# Nanobody mutations against a Salinibacter ruber HPt domain protein

The starting design is a 114-residue nanobody (VHH) with no reliably predicted position on its target, an HPt (histidine-containing phosphotransfer) domain-containing protein from Salinibacter ruber. All structures and binding effects here are computed estimates that only experiments could confirm.

Target sequence: MSSSDASECSSSLLESIDEAPSLRIDTLRQLARDLDVERLDAPIMQRIVGRFLDNAREAVPALMQAVAEGEWSEAAGVAHRIKGGAAHVGAVALLEAGRAVERGVEDERFDQVRHVAAALPELLARADAQLREAVGPLPE

Starting nanobody: QVQLQESGGGLVQAGGSLRLSCAASGSVSSIDFMGWYRQAPGKQREFVAISIFGGTIYAGSVKGRFTISRDNAKNTVYLQMNSLEPEDTAVYYCNVLDGSRFYWGQGTQVTVSA

Backbone model:
Amino acid sequence: MSSSDASECSSSLLESIDEAPSLRIDTLRQLARDLDVERLDAPIMQRIVGRFLDNAREAVPALMQAVAEGEWSEAAGVAHRIKGGAAHVGAVALLEAGRAVERGVEDERFDQVRHVAAALPELLARADAQLREAVGPLPE
Amino acid sequence: QVQLQESGGGLVQAGGSLRLSCAASGSVSSIDFMGWYRQAPGKQREFVAISIFGGTIYAGSVKGRFTISRDNAKNTVYLQMNSLEPEDTAVYYCNVLDGSRFYWGQGTQVTVSA
Repeated sequence: MSSSDASECSSSLLESIDEAPSLRIDTLRQLARDLDVERLDAPIMQRIVGRFLDNAREAVPALMQAVAEGEWSEAAGVAHRIKGGAAHVGAVALLEAGRAVERGVEDERFDQVRHVAAALPELLARADAQLREAVGPLPE
Repeated sequence: QVQLQESGGGLVQAGGSLRLSCAASGSVSSIDFMGWYRQAPGKQREFVAISIFGGTIYAGSVKGRFTISRDNAKNTVYLQMNSLEPEDTAVYYCNVLDGSRFYWGQGTQVTVSA
């Protein structure tokens, strides 16, 4: 698996994102500890996760539209926001997708950026489900 | 390492106002989360207001009376507290998330007299 995987290190970004753990629960536990909260289903945790998901539901379509219009600087900016938010709640697949968009724009690999952007709705739905399972019902 | 400096606490009569400030300094890279918590004597620390993801979250007990705002250029968060009630008496702490690290301030006392 180690050195023999050199050729597979060039695997598509979509395969890497698809195989990443969807939710790093220890990230949420650390956030709770930092906020002096004993339970993941505490109201503050639910509100933070809810706000992240609300933001991501706005950001994903905005990123996809920027990519479709070739507005690469805007796409990278939105991806940066998704990456930052995902990191705080442990949404690893969204984190990796945001990182991939940023790097793809920087490296002018726009076809890869388009493929990652097209995967974002499913990655968001997956993160949404897993976060709700971890912290319980979200405020509306 | 980030250092937080709160200011603006004090004694005020019920119905009055105070404005708290919290400035982050040191090795600040990127602040994604800034917020205020409070702890009254004998109670658990509770969240008051959070600025995150381009928006704000308020505890129900302070919504409409308190306003969080931030100045990203100064790495400073503010809490405007209006229509203060004795039940708002607490030590108010700011916190920030810079990268993957949470930082807490030392706290500033707010006392609201009847």

Numbering runs sequentially along each chain and follows no antibody scheme. Each variant is compared with the template, meaning the best design up to that point.

## F102H

The F102H variant is predicted to bind more weakly than the template. The mutation replaces a hydrophobic CDR3 ring with a smaller, polar one. Neither design settles into a clear pose, so contacts cannot explain the loss, and Phe102 stays.

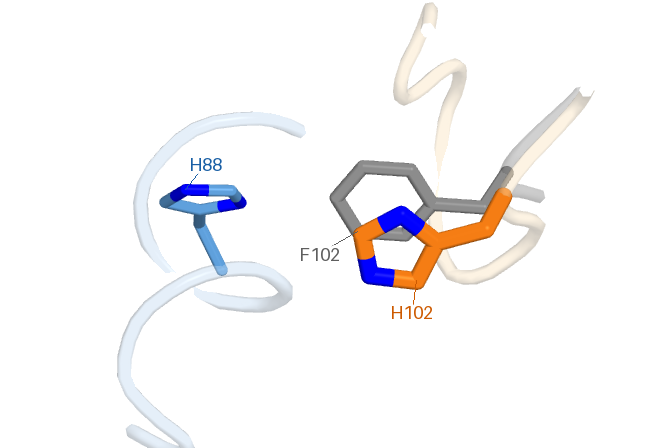
F102H near target His88, with the old binder laid onto the new pose, the old side chain in gray, the new one in orange and target residues in blue. Throughout, dashed lines are the polar contacts of just the one model drawn; the text counts only contacts that most of the models share.

## L97Y

Predicted binding with L97Y worsens. Tyrosine adds bulk and a hydroxyl to CDR3, but the placement remains uncertain and the cause is unclear. The template keeps Leu97.

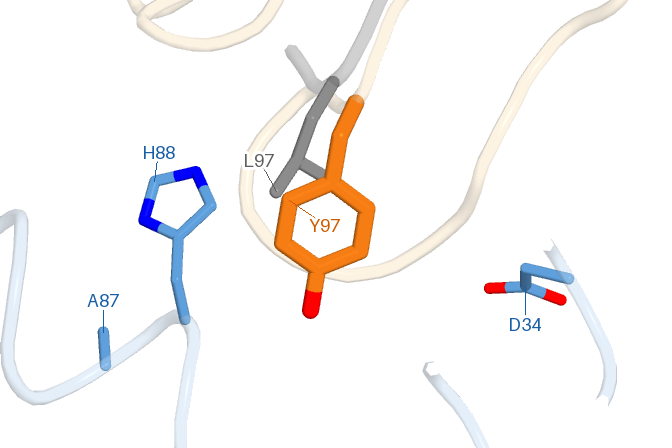
L97Y with target Asp34, Ala87 and His88.

## D32S

Against the target, the D32S variant is predicted to perform worse than the template. Serine removes a negative charge from CDR1, though neither residue can be assigned a partner while the pose is unsettled. Asp32 is retained.

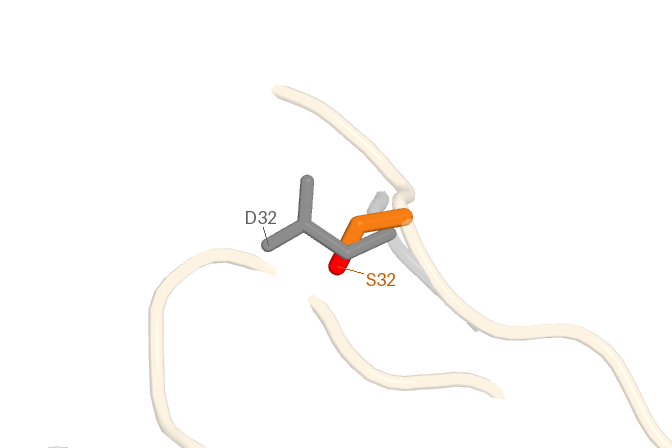
D32S, with the old binder laid onto the new pose and no target residue close enough to draw.

## I52V

The I52V variant is expected to bind more tightly than the template. Trimming one carbon from this CDR2 side chain gives the nanobody a defined pose, with Val52 resting against target Arg51. A compact, nonpolar residue may let the loop seat more easily. This variant becomes the template.

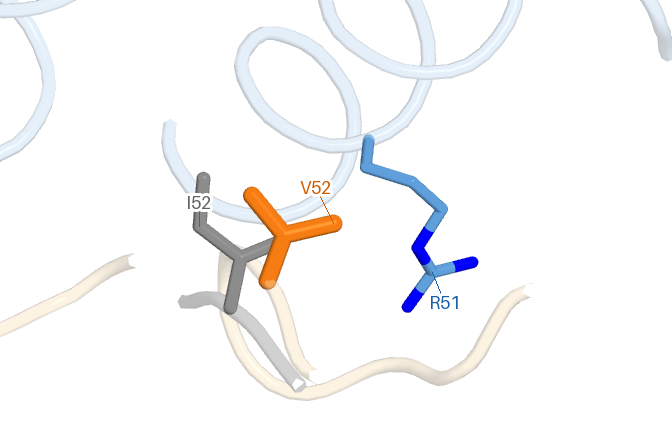
I52V beside target Arg51.

## F33I

Binding with F33I is predicted to worsen. In the template, Phe33 of CDR1 lies against target Ile48, a natural hydrophobic pairing. With isoleucine the pose becomes uncertain, perhaps because this arrangement needs the ring's reach. The mutation is set aside.

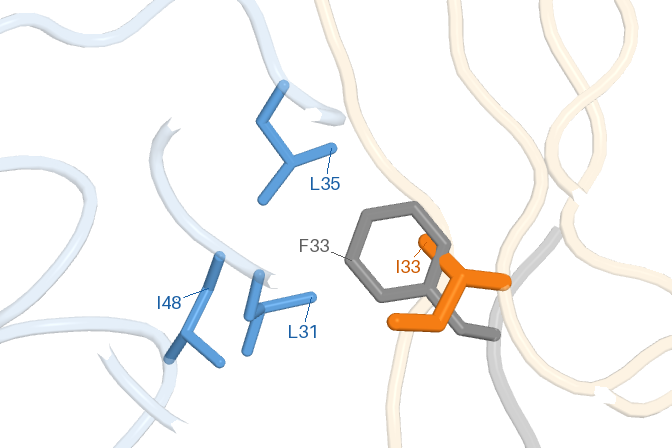
F33I with target Leu31, Leu35 and Ile48.

## F102H on the I52V template

With Val52 in place, the F102H variant performs worse than the template in the prediction. Phe102 here covers target Leu31, Asp34 and Leu35, while His102 leaves the nanobody without a clear placement. The two leucines plausibly favor the more hydrophobic ring in this setting, and the template is unchanged.

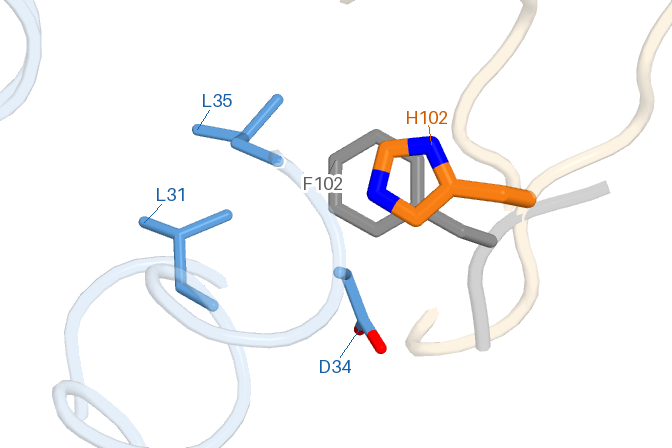
F102H with target Leu31, Asp34 and Leu35.

## F33V

The F33V variant is predicted to bind much more weakly than the template. Valine replaces the ring that meets target Ile48, and the defined pose disappears. It is smaller even than isoleucine, which fits the idea that this template needs bulk at position 33. Phe33 remains.

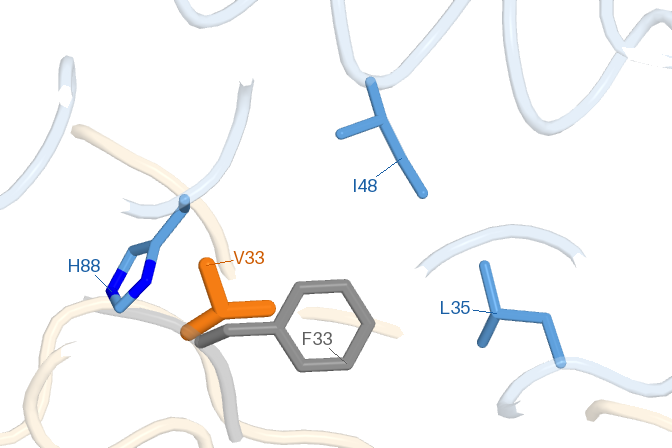
F33V laid onto the earlier design's pose, with target Leu35, Ile48 and His88.

## F33I/R101G/F102H

Computed binding with F33I/R101G/F102H improves greatly, and the variant becomes the template. Ile33 gives up the ring's contact with target Ile48 and only grazes target Leu31, Leu35 and His88. Position 101 in CDR3 has no lasting contact as either arginine or glycine. His102 trades the phenylalanine's leucine contacts for hydrogen bonds to both the backbone and side chain of target Asp34, a good use of a polar ring.

Other nanobody residues gain contacts too. Tyr37 meets target Asp36, Val52 lies against target Ile48, and Asn95 hydrogen-bonds to the backbone of target Asp34.

F33I and F102H each lower predicted binding alone on the same template, so their effects depend on context. Glycine may give CDR3 the freedom to rearrange, but R101G is never tested alone and the credit belongs to the combination.

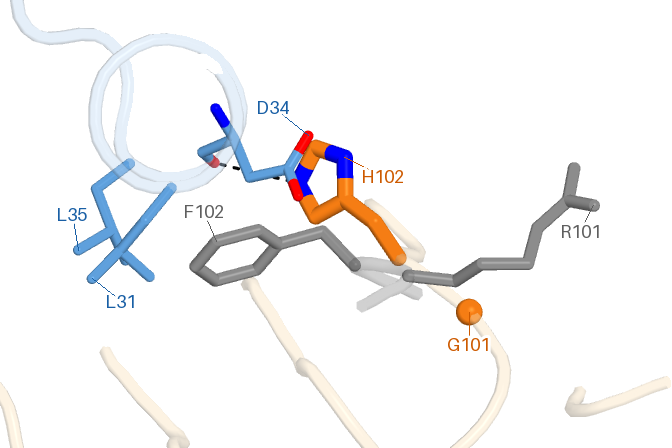
R101G and F102H with target Leu31, Asp34 and Leu35.

## F53W/G55V/Y58I

Against the target, the F53W/G55V/Y58I variant is expected to perform far worse than the template. All three mutations lie in CDR2. The template's Phe53 nestles among target Ile48, Arg51, Phe52, Gly85, His88 and Val89, and its backbone hydrogen-bonds to that arginine. Nanobody Gly55 and Tyr58 merely brush target Arg51 and Arg47, respectively.

The variant has no dependable pose and is dropped. Tryptophan may fit poorly in a pocket that suits phenylalanine, although either other mutation could contribute.

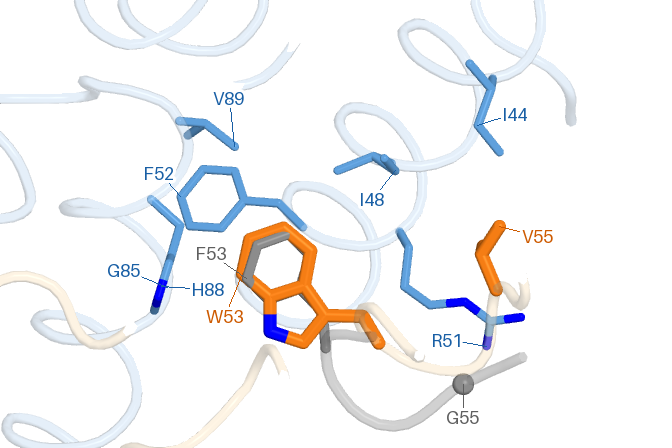
F53W and G55V with target Ile44, Ile48, Arg51, Phe52, Gly85, His88 and Val89.

## F53V/G55V/L97F

The F53V/G55V/L97F variant binds far more weakly than the template in the model, and it adopts a different pose. Val53 touches target Arg47, Ile48 and Arg51 but misses the rest of the pocket, and the backbone hydrogen bond is gone. Val55 now meets target Ile44 and Arg47. Phe97 keeps the contact that Leu97 makes with target His88 but loses the one with target Asp34.

The new contacts probably cannot make up for the vacated pocket, though the three effects are inseparable. None of these mutations is kept.

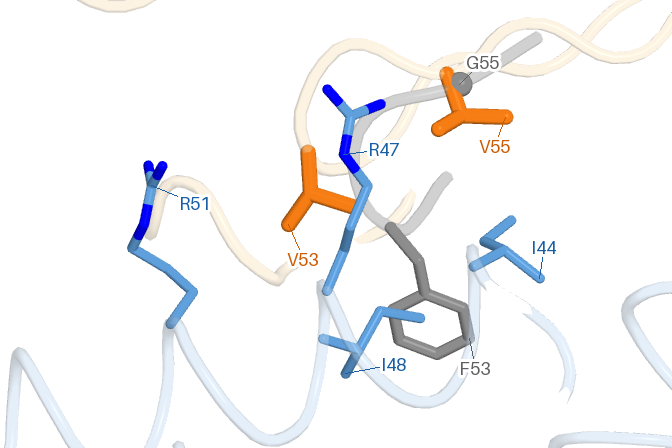
F53V and G55V with target Ile44, Arg47, Ile48 and Arg51, the old binder laid onto the new pose.

## I50F/F53I/H102N

Binding with I50F/F53I/H102N is predicted to worsen sharply. The mutations alter three points of contact: Ile50 of CDR2 against target Ile44, Phe53 in its pocket, and His102 bonded to target Asp34. The variant cannot be placed reliably, and any of the three shape changes could be responsible. The template stands.

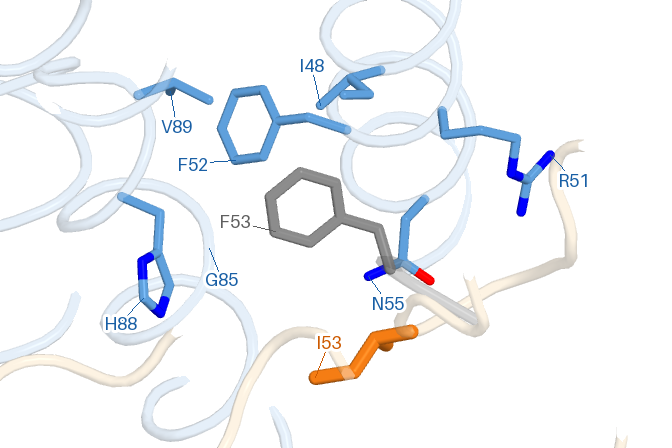
F53I laid onto the earlier design's pose, with target Ile48, Arg51, Phe52, Asn55, Gly85, His88 and Val89.

## N95H

Against the target, the N95H variant is computed to perform far worse than the template. His95 in CDR3 preserves the asparagine's hydrogen bond to the backbone of target Asp34 and adds a contact with target Leu35. However, nanobody Tyr37 loses target Asp36, and nanobody His102 loses its bond to the side chain of target Asp34. The larger residue seems to gain its contact at its neighbors' expense, so Asn95 stays.

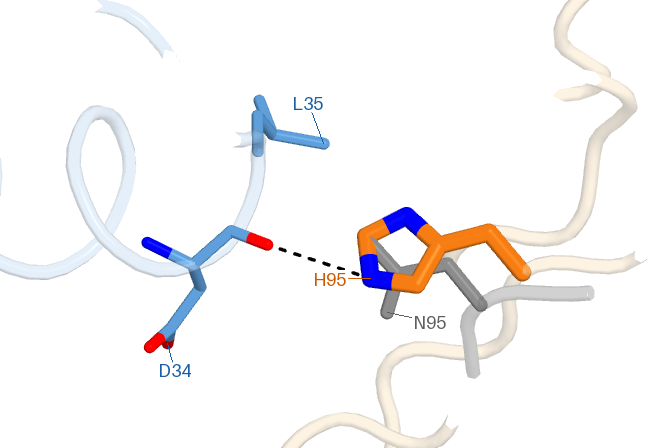
N95H with target Asp34 and Leu35.

## D32R/F53L/G54Y

The D32R/F53L/G54Y variant is predicted to bind much more weakly than the template. Arginine reverses the charge of Asp32, which hydrogen-bonds to target His88. Leucine replaces the pocket-filling ring, and tyrosine adds bulk where Gly54 of CDR2 skims target Arg51. Each change is a plausible liability, but with no settled pose their shares are unknown. The variant is discarded.

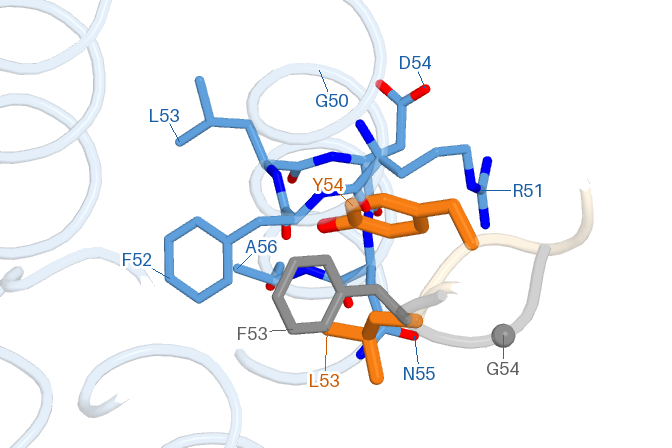
F53L and G54Y laid onto the earlier design's pose, with the target stretch from Gly50 to Ala56.

## Y58D

Modelled binding with Y58D worsens. An acid near target Arg47 might seem a good match, yet Asp58 forms no salt bridge and, like the tyrosine, makes only a glancing contact with it. The contacts do not explain the decline. Tyr58 is kept.

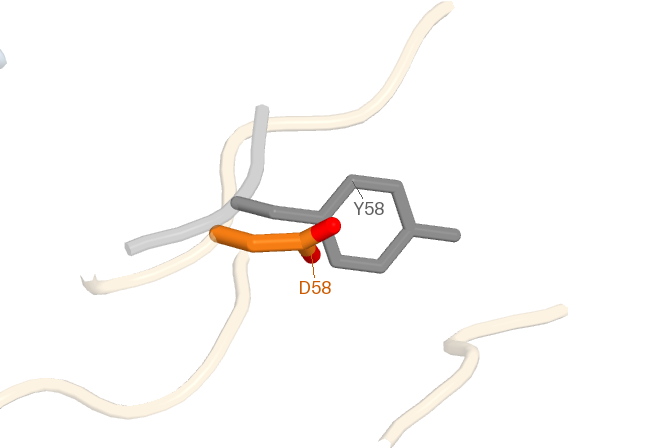
Y58D, with no target residue close enough to draw.

## I50V

Against the target, the I50V variant is predicted to perform far worse than the template. Ile50 rests on target Ile44, whereas the shorter valine has no lasting contact. Nanobody Tyr37 also loses target Leu35 and Asp36, and Leu97 loses target His88. One carbon appears to help seat a much wider surface, and Ile50 remains.

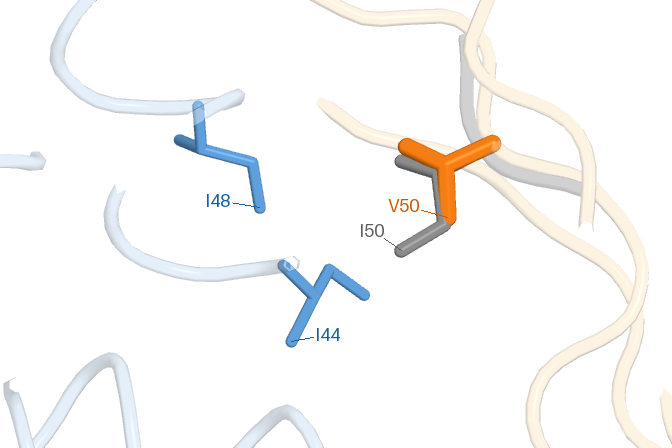
I50V with target Ile44 and Ile48.

## I50Y

The I50Y variant is expected to bind far more weakly than the template. A large ring with a hydroxyl replaces the aliphatic partner of target Ile44, and the pose becomes uncertain. Taken with valine here and phenylalanine in the earlier triple, this suggests a narrow preference for isoleucine's size and shape. The template is unchanged.

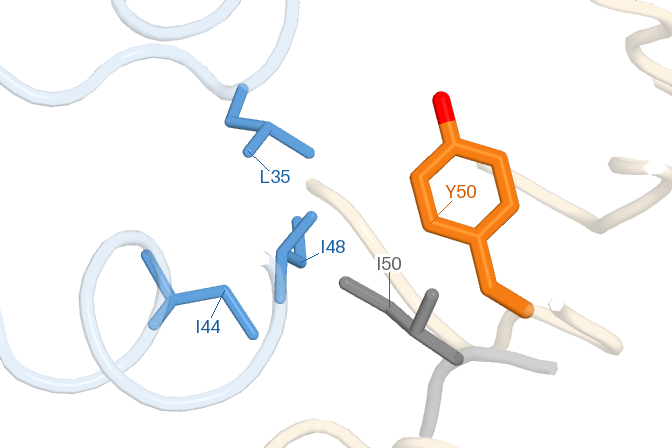
I50Y with target Leu35, Ile44 and Ile48.

## S100P

Predicted binding with S100P improves. Neither serine nor proline keeps a contact with the target from this CDR3 position, so the gain has no direct explanation at the interface. Proline restricts the backbone and may hold the loop in a useful shape. This variant becomes the template.

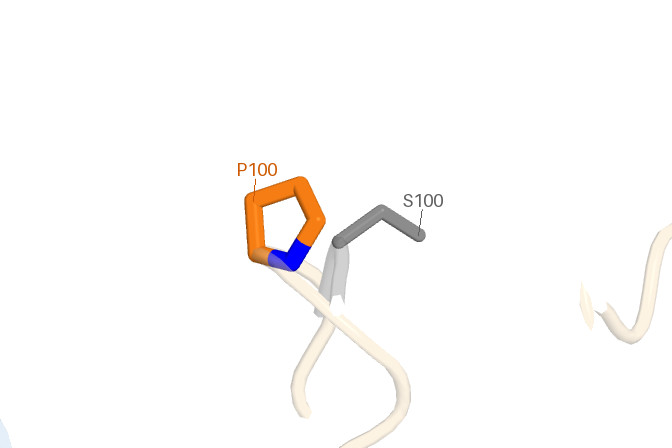
S100P, with no target residue close enough to draw.

## V52T

Against the target, the V52T variant performs far worse than the template in the prediction. Val52 lies against target Ile48, and with threonine there is no clear pose. The two side chains have nearly the same shape, so the likely cost is a hydroxyl placed against a hydrophobic surface. Val52 stays.

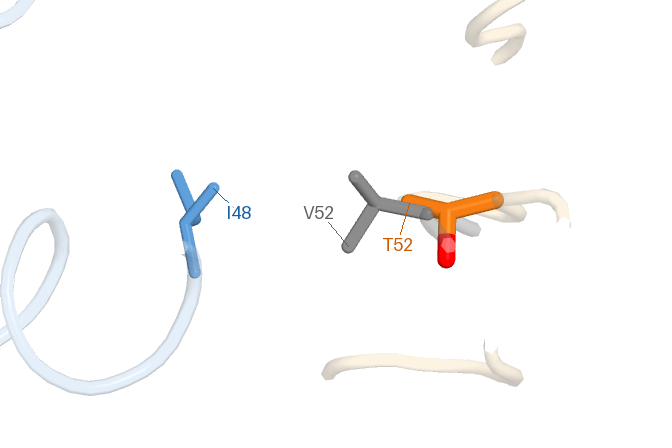
V52T laid onto the earlier design's pose, with target Ile48.

## The resulting design

The best design carries F33I/I52V/S100P/R101G/F102H. It is predicted to bind far better than the starting nanobody and has a well-defined modelled interface.

Final nanobody: QVQLQESGGGLVQAGGSLRLSCAASGSVSSIDIMGWYRQAPGKQREFVAISVFGGTIYAGSVKGRFTISRDNAKNTVYLQMNSLEPEDTAVYYCNVLDGPGHYWGQGTQVTVSA

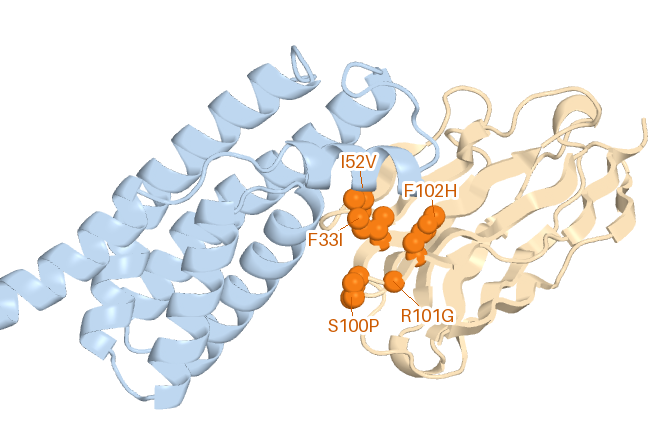
The whole final complex, with the target in pale blue, the nanobody in pale orange and the side chains that differ from the start as orange spheres.

## What this target wants from a binder

The predictions favor closely fitted hydrophobic side chains on the target's helical surface. Nanobody Phe53 fills the pocket formed by target Ile48, Arg51, Phe52, Gly85, His88 and Val89. Every variant replacing it fares much worse, although each also carries other mutations. Position 50 favors isoleucine against target Ile44, and position 52 favors a small, nonpolar valine against target Ile48. Nanobody Phe47 and Ile57 extend this patch, and the backbone of Tyr58 hydrogen-bonds to target Arg47.

Around target Asp34, Leu35 and Asp36, the predictions favor polar partners. Nanobody Asn95 and His102 hydrogen-bond to target Asp34. From the framework, Tyr37 bonds to the backbone of target Leu35, while Arg45 forms a salt bridge with target Asp36 and Trp104 lies against it. Target His88 receives a hydrogen bond from nanobody Asp32 and nonpolar contacts from Ile33 and Leu97. Pro100 and Gly101 belong to the favored CDR3 without holding the target directly.

The changes to avoid, by these estimates, are shortening Ile50 or making it aromatic, putting a hydroxyl at position 52, enlarging Asn95, placing an acid at position 58 and giving up Phe53. Ile33 and His102 are favored only as part of the combination with Gly101, so those three are best carried together.